Biochemist: The target is nucleoside 2-deoxyribosyltransferase, and the most distinctive feature of this site is a lysine at the very end of the chain shown. The binder is a nanobody. Here are both sequences, numbered sequentially along each chain.
Target: MMKFFVSGKVGVEGDVRAAMKALRAAGHEITFDWTTIDHLRPYDENAAASREAAVKESRGVKDADVLIVLSHDRGVGMYVELGIAIGSGVPVRVVTNVESRTMFFHHPLVKKVDSLEEILKEFEK
Starting nanobody: EVQLVESGGGTVQPGGSLRLSCEVSGTSLGIIRGGWDRQAPGKQRELVATIYAGGSTNYADSVKGRFAISRDKDKNTVYLEMNNLKPEDTAVYYCDVKVVNLITGRYYNSWGQGTQVTVSS

Structure prediction before any mutation:
């Protein structure tokens, strides 16, 4: 059993929830399901809720065994999560076929993979 | 490349305790997965315990509740605390790690030389 954080963007929560469902069916845990948080925009008008969400999400990434990046449209939050994972020594696996828009996709902890199944095979003993 | 320094083995009576250590030696390494395997005389090597980057752990059924794996990220060291030891725990214990070189991006699966644990009455 491992712990995962699944990153994505608002507007593609269905893909993120499907990945989390597959991970749970394989006997794994999700550190934090950000898709359960209500819309917080504008963030400055929802500062207390935004602070709570930011703490939970950053902790969820830091405490993961693997950060999975699953996004068709890579929002700003994903890049922050990527940085938290790298800084925390958490391996990152990018399940997408899009060009890297930051040099951090080439960090040694970060690898592009074809599928969620490939990730599960990598970490099995 | 990647070198492992294992320590903490020895001989104990049944019910005793030992703490194994495995220091992963090298510059700029990240431990992706730490673990311990063991091999008893005349038996196949078996997985004992695994710890992942986020602290998730996995144990063989034969050691659950008696053994505890942990790690120190700052020292790149993996530990195995073995309590309530039994004669059937007698084996050579091997540190078993998956690491990444944070400069080159190269991944390694490595085993230590092994440390003997003997539980005798």
């Amino acid at each position: 059993m491992m712990k995962f954080f699944v990153s994505g963007k608002v507007g593609v929560e269905g893909d993120v929830r499907a990945a989390m469902k597959a991970l749970r069916a394989a006997g794994h845990e999700i550190t934090f399901d950000w898709t359960t948080i209500d819309h917080l925009r504008p963030y400055d008008e929802n500062a207390a809720a935004s602070r709570e969400a930011a703490v939970k999400e950053s902790r969820g990434v830091k405490d993961a065994d693997v950060l999975i990046v699953l996004s068709h449209d890579r929002g700003v939050g994903m890049y922050v999560e990527l940085g938290i994972a790298i800084g925390s020594g958490v391996p990152v696996r990018v399940v997408t076929n899009v060009e890297s828009r930051t040099m951090f996709f080439h960090h040694p902890l970060v690898k592009k993979v074809d599928s969620l199944e490939e990730i599960l095979k990598e970490f099995e003993k | 490349e990647v070198q492992l320094v294992e320590s903490g083995g020895g001989t104990v009576q049944p019910g005793g305790s030992l703490r194994l250590s495995c220091e992963v030696s090298g510059t700029s390494l990240g431990i992706i997965r730490g673990g311990w395997d063991r091999q008893a005389p005349g038996k196949q090597r078996e997985l004992v315990a695994t710890i992942y980057a986020g602290g998730s752990t996995n144990y063989a059924d034969s050691v659950k509740g008696r053994f505890a794996i942990s790690r120190d990220k700052d020292k790149n060291t993996v530990y195995l605390e073995m309590n309530n030891l039994k004669p059937e725990d007698t084996a050579v214990y091997y540190c078993d790690v998956k690491v990444v070189n944070l400069i080159t991006g190269r991944y390694y699966n490595s085993w230590g030389q092994g440390t003997q644990v003997t539980v005798s009455s």
What surrounds that lysine?

Structural biologist: The target's K125 sits in a cluster of binder side chains. D37 and D96 form salt bridges with it, L47 and T50 pack on it, and R33 lies against it despite carrying the same charge. Elsewhere, CDR2 runs along the target's M2, A64 and D65, while CDR3 reaches E122, P108 and R93. All of this, structures and rankings alike, is computed; no effect described here has been tested at the bench.

Biochemist: The first mutant has four changes. Y52W, G54L and N58K are in CDR2, and V100A is in CDR3. How does it compare with the starting design, our first incumbent?

Structural biologist: It ranks far worse, so the incumbent stays. Originally, Y52 packs on the target's M2 and D65 and its side chain hydrogen-bonds to the backbone of F123. G54 makes backbone hydrogen bonds to K3, A64 and D65, N58 lightly touches M1, and V100 packs on P108. The model finds no reliable placement for the mutant, so its new contacts can't be read. Leucine's bulk at 54 may crowd a close backbone contact, but with four changes together the blame can't be assigned.

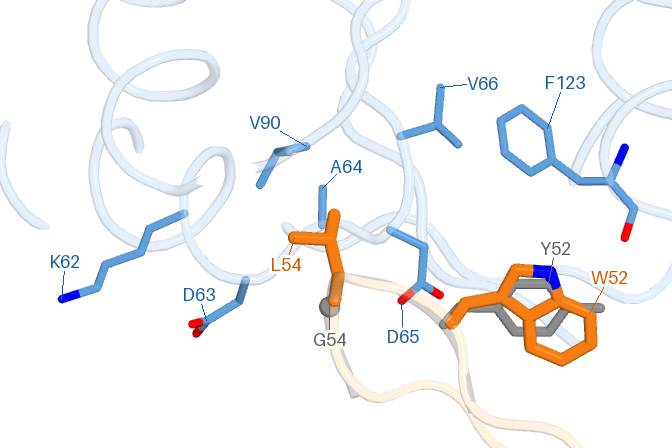
Y52W and G54L laid onto the earlier design's pose, with old side chains in gray, new ones in orange and target residues, including D65 and F123, in blue. Dashes in these pictures mark polar contacts in a single prediction; some don't hold up in repeat predictions, and the text doesn't count them.

Biochemist: Next is Y52F alone, which removes just the hydroxyl from that CDR2 tyrosine.

Structural biologist: It ranks about the same, and the incumbent is kept. F52 still packs on the target's M2 and D65, but the hydrogen bond to F123's backbone is gone, and T50 no longer packs on K125. Probably the aromatic ring matters more here than the hydroxyl, at least in this background.

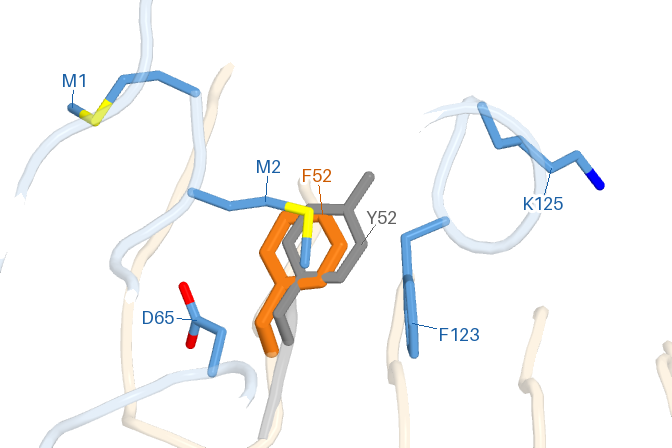
Y52F beside the target's M2, D65 and F123.

Biochemist: What about the same kind of change in CDR3, Y107F?

Structural biologist: This mutant underperforms in silico by a wide margin, and the incumbent holds. The Y107 side chain hydrogen-bonds to the target's R93 and to the backbone of P108, and it also packs on K111. Phenylalanine could keep the packing but not the hydrogen bonds, which is the likely reason for the drop. The model gives no dependable pose to confirm it.

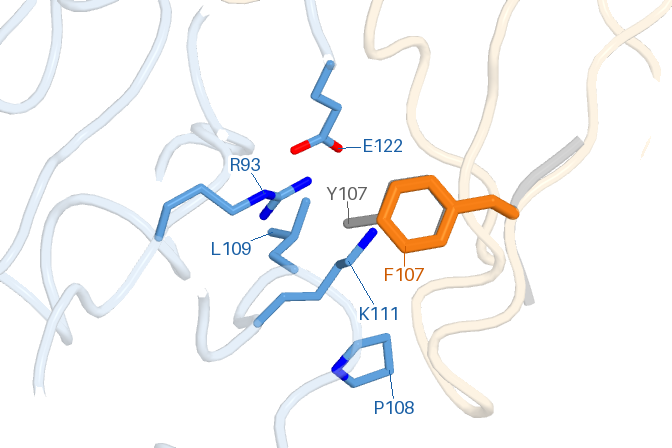
Y107F laid onto the earlier design's pose, near the target's R93, P108 and K111.

Biochemist: Another set of four: Y52K and G55R in CDR2, with V100S and I103M in CDR3.

Structural biologist: Predicted binding is far weaker, so nothing is carried forward. Before the changes, Y52 has its M2, D65 and F123 contacts, G55 makes a backbone hydrogen bond to D65, V100 packs on P108, and I103 has no lasting contact with the target. The mutant's own pose is too uncertain to interpret. Serine is more polar than valine and so a poorer match for P108, but the set doesn't show how much any one change costs.

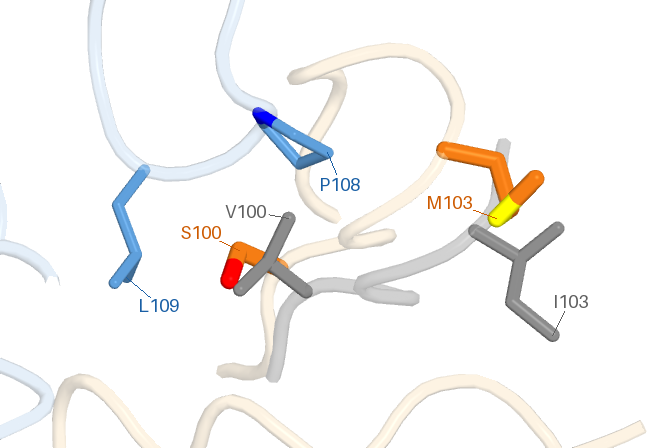
V100S and I103M laid onto the earlier design's pose, near the target's P108 and L109.

Biochemist: K98 in CDR3 forms a salt bridge with the target's E122. What does K98H do?

Structural biologist: It ranks far worse, and the incumbent remains. Histidine is shorter than lysine and mostly uncharged at neutral pH, so it is probably a weak partner for E122's negative charge. No trustworthy pose emerges to show where H98 would go.

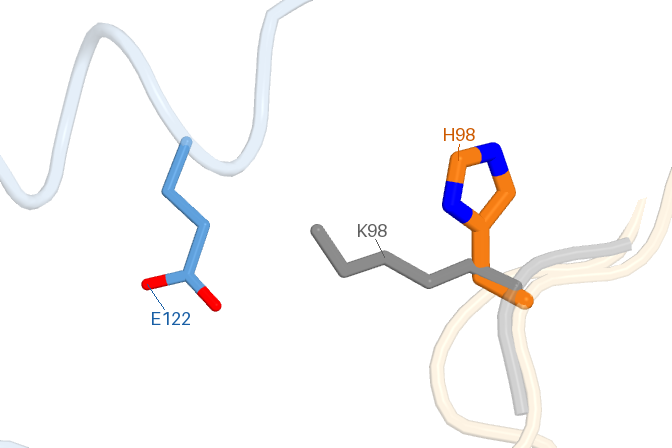
K98H laid onto the earlier design's pose, facing the target's E122.

Biochemist: Back to the terminal lysine. T50 packs on K125 from CDR2; what about T50W?

Structural biologist: This one ranks better and becomes the new incumbent, so W50 is carried forward. W50 still packs on the target's K125, and a broad aromatic surface may suit the lysine's long chain. There is some rearrangement: D37 loses its salt bridge with K125, while K98 now hydrogen-bonds through its side chain to the backbone of E122.

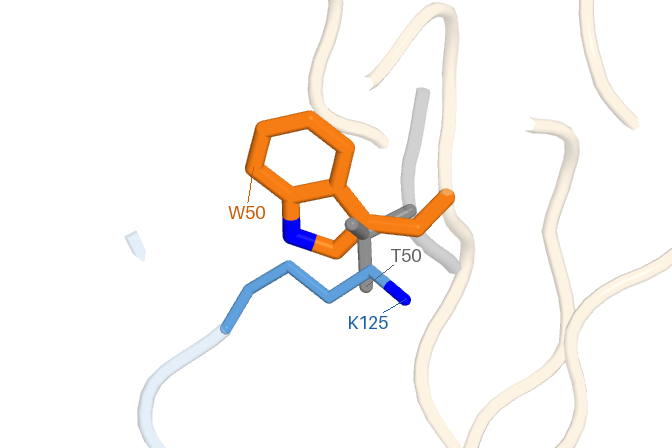
T50W at the target's K125.

Biochemist: With W50 in place, the next mutant combines Y52I and N58V in CDR2 with K98G and Y107E in CDR3.

Structural biologist: The modelled interaction gets far weaker, and the W50 design stays the incumbent. All four original residues have work to do: Y52 at M2, D65 and F123, N58 through a side-chain hydrogen bond to M1's backbone, K98 at E122's backbone, and Y107 at R93, P108 and K111. The replacements remove much of that polar and aromatic character, a plausible cause, though no single change can be singled out. The predicted pose is unreliable.

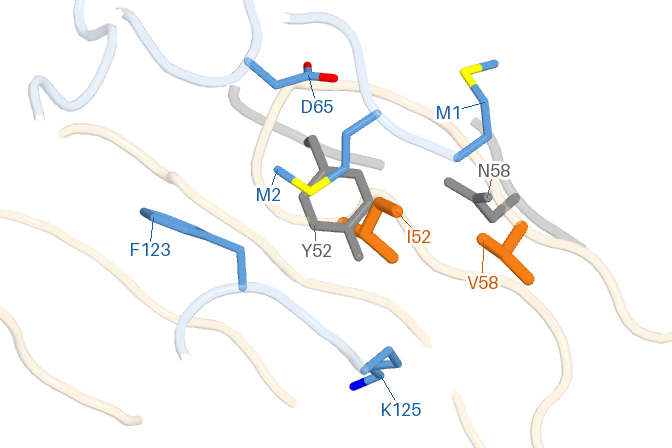
Y52I and N58V laid onto the earlier design's pose, near the target's M1, M2 and D65.

Biochemist: Y52F again, but this time alongside W50.

Structural biologist: Here it ranks far worse, and Y52 is retained. Y52 has the same contacts as in the starting design, so losing the hydrogen bond to F123's backbone can't by itself explain why the change is neutral beside T50 and costly beside W50. The two positions seem to depend on each other, but without a confident pose the contacts don't say how.

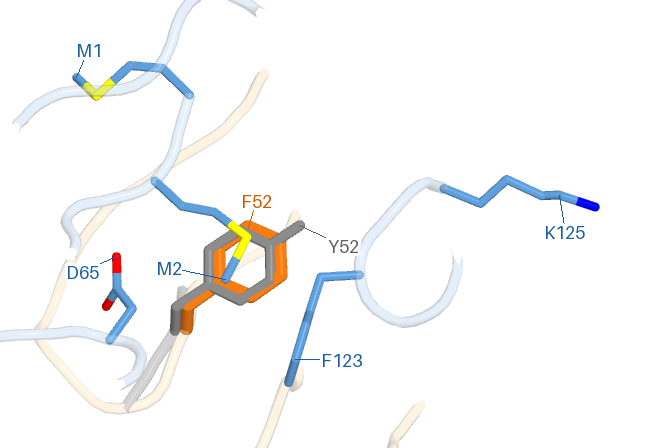
Y52F near the target's M2, D65 and F123.

Biochemist: Does K98R, which keeps the positive charge, behave differently from the histidine version?

Structural biologist: It still ranks worse, though the drop is not as severe, and the incumbent keeps K98. The side-chain hydrogen bond to E122's backbone disappears, and R98 ends up near the target's K111, another positive charge. That repulsion may contribute. Positive charge alone is evidently not enough here.

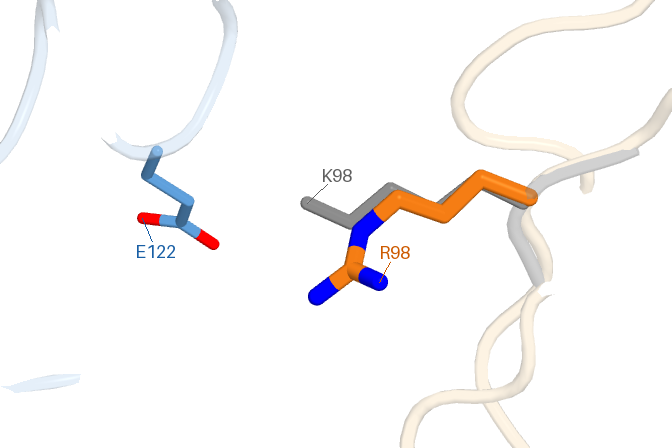
K98R near the target's E122.

Biochemist: And K98E, which reverses the charge?

Structural biologist: Predicted binding is much weaker, and K98 stays. A glutamate facing the target's E122 would put two negative charges close together, which probably explains the fall, although the modelled pose isn't firm enough to show it.

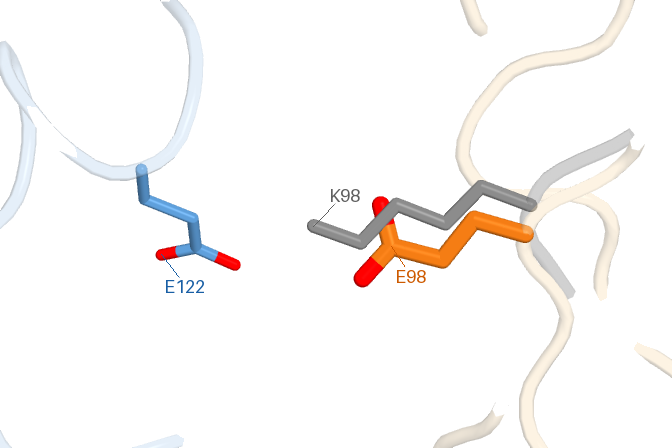
K98E facing the target's E122.

Biochemist: The next mutant has Y52F and G54F in CDR2, plus L102Q and Y107F in CDR3.

Structural biologist: It underperforms the incumbent in silico by a large margin, so none of the four is kept. At stake are Y52's contacts, G54's backbone hydrogen bonds to K3, A64 and D65, L102's light touch on H107, P108 and L109, and Y107's hydrogen bonds to R93 and P108. Y52F in this background and Y107F in the original one each ranked far worse alone, so either could be enough. The effects of G54F and L102Q remain unknown, and the pose is unresolved.

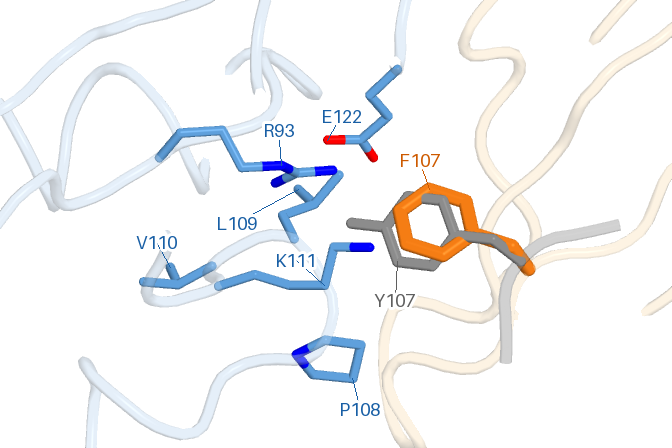
Y107F laid onto the earlier design's pose, near the target's R93, P108 and K111.

Biochemist: Position 52 lies close to the target's D65. What about Y52R, with its opposite charge?

Structural biologist: It ranks far worse, leaving the incumbent unchanged. Arginine could in principle attract D65, but it gives up the aromatic ring that packs on M2 and D65, and that is the likelier cost. Its actual placement can't be read with confidence.

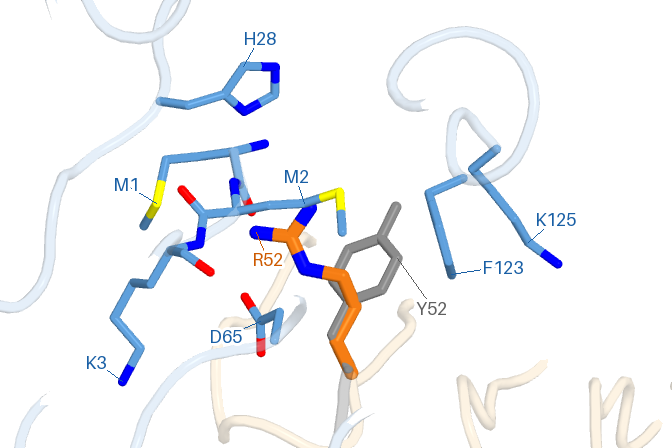
Y52R laid onto the earlier design's pose, near the target's M2, D65 and F123.

Biochemist: S56, also in CDR2, hydrogen-bonds to D65 through its side chain. S56Y keeps a hydroxyl but adds a ring.

Structural biologist: The result is a far weaker predicted interaction, and S56 stays. Since tyrosine also has a hydroxyl, the added bulk is the likelier problem, though the model offers no settled pose to test that.

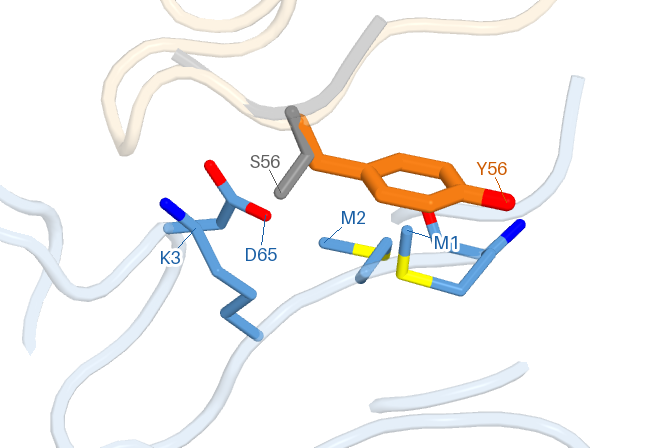
S56Y laid onto the earlier design's pose, near the target's M1, K3 and D65.

Biochemist: G30 in CDR1 has no steady contact with the target. What does G30V do?

Structural biologist: It ranks far better, so the new incumbent carries both V30 and W50. V30 only grazes the target's G89 and L109, and S56 gains a backbone hydrogen bond to D65. A small nonpolar side chain is reasonable beside L109, but these modest contacts don't account for so large a gain.

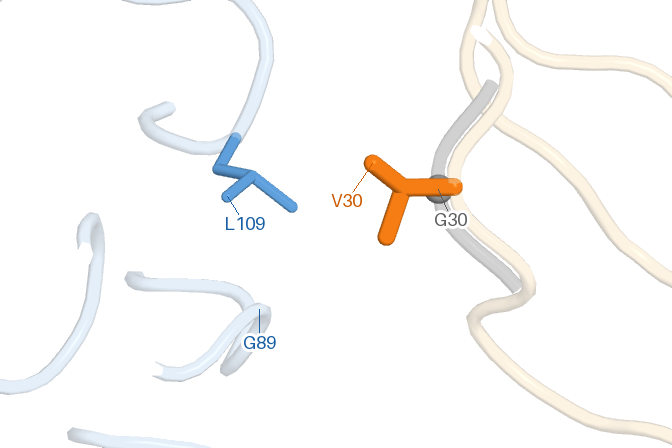
G30V near the target's G89 and L109.

Biochemist: Now four changes on that design: R33Y in CDR1, W50T and Y52F in CDR2, and N101D in CDR3. W50T restores the original threonine.

Structural biologist: The mutant outperforms the incumbent in silico, and all four changes are carried forward along with V30. R33 packed on K125 despite the like charge; Y33 packs on both K125 and F123 without that charge. T50 still packs on K125, F52 packs on M2, D65 and now K125, and D101 touches P108 as lightly as N101 did. In exchange, K98 loses its hydrogen bond to E122's backbone and Y107 loses one to L109's backbone. Removing the repulsion at 33 may help, but the gain belongs to the set.

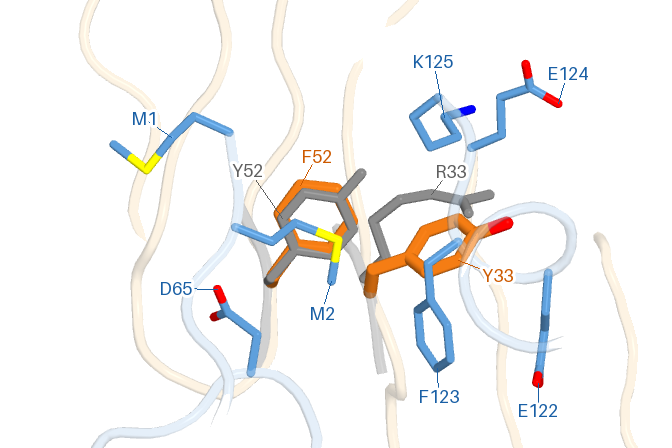
R33Y and Y52F near the target's M2, D65, F123 and K125.

Biochemist: Last question on CDR3: V100L, a slightly larger side chain over P108.

Structural biologist: It ranks worse, so V100 is kept. L100 does pack on both P108 and L109, but I32 no longer packs on P91, and Y107 loses its hydrogen bond to P108's backbone. The extra size may disturb those neighbors, making the added contact a poor trade.

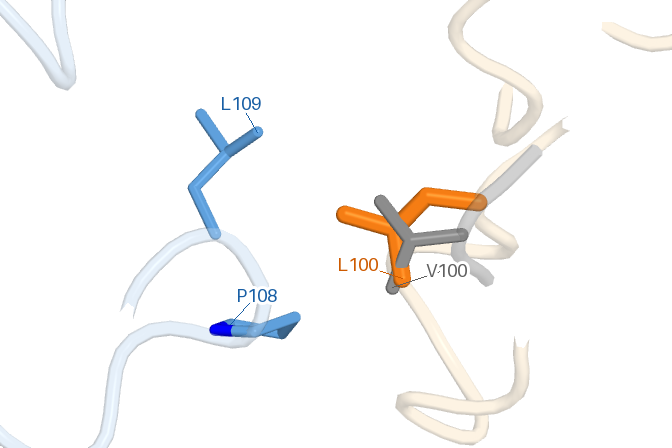
V100L near the target's P108 and L109.

Biochemist: So which design finishes on top?

Structural biologist: The incumbent from the R33Y, W50T, Y52F and N101D mutant. It differs from the starting design by G30V, R33Y, Y52F and N101D, and is predicted to be far better.
Final nanobody: EVQLVESGGGTVQPGGSLRLSCEVSGTSLVIIYGGWDRQAPGKQRELVATIFAGGSTNYADSVKGRFAISRDKDKNTVYLEMNNLKPEDTAVYYCDVKVVDLITGRYYNSWGQGTQVTVSS

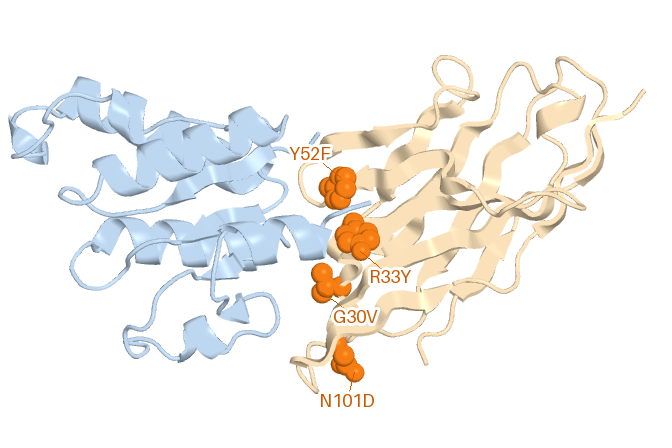
The whole final complex, with the target in pale blue, the binder in pale orange and the side chains that differ from the start as orange spheres.

Biochemist: What, then, does this target want from a binder?

Structural biologist: The predictions favor four features. Around the target's K125 and F123, they favor aromatic and nonpolar packing, with D96 supplying a negative charge. Tyrosine at 33 looks preferable to arginine, though it was only tried as part of a set.

Along M2 and D65, position 52 favors an aromatic side chain, but the choice depends on position 50. Phenylalanine is acceptable beside T50 and costly beside W50, so those two are best chosen together. Arginine at 52 is one to avoid.

The turn at 54 to 56 should stay small. S56Y is heavily penalized on its own, while bulky replacements at G54 and G55 appear only in failing sets, so caution there rests on their backbone hydrogen bonds to the target.

In CDR3, K98 should remain lysine opposite E122: histidine, arginine and glutamate all rank lower. Y107 should keep its hydroxyl for R93 and P108. Valine is the best-supported choice at 100, since leucine ranks worse and alanine and serine were never tested alone. Finally, G30V shows that a position with almost no contact can matter greatly in the predictions, even when the contacts can't say why.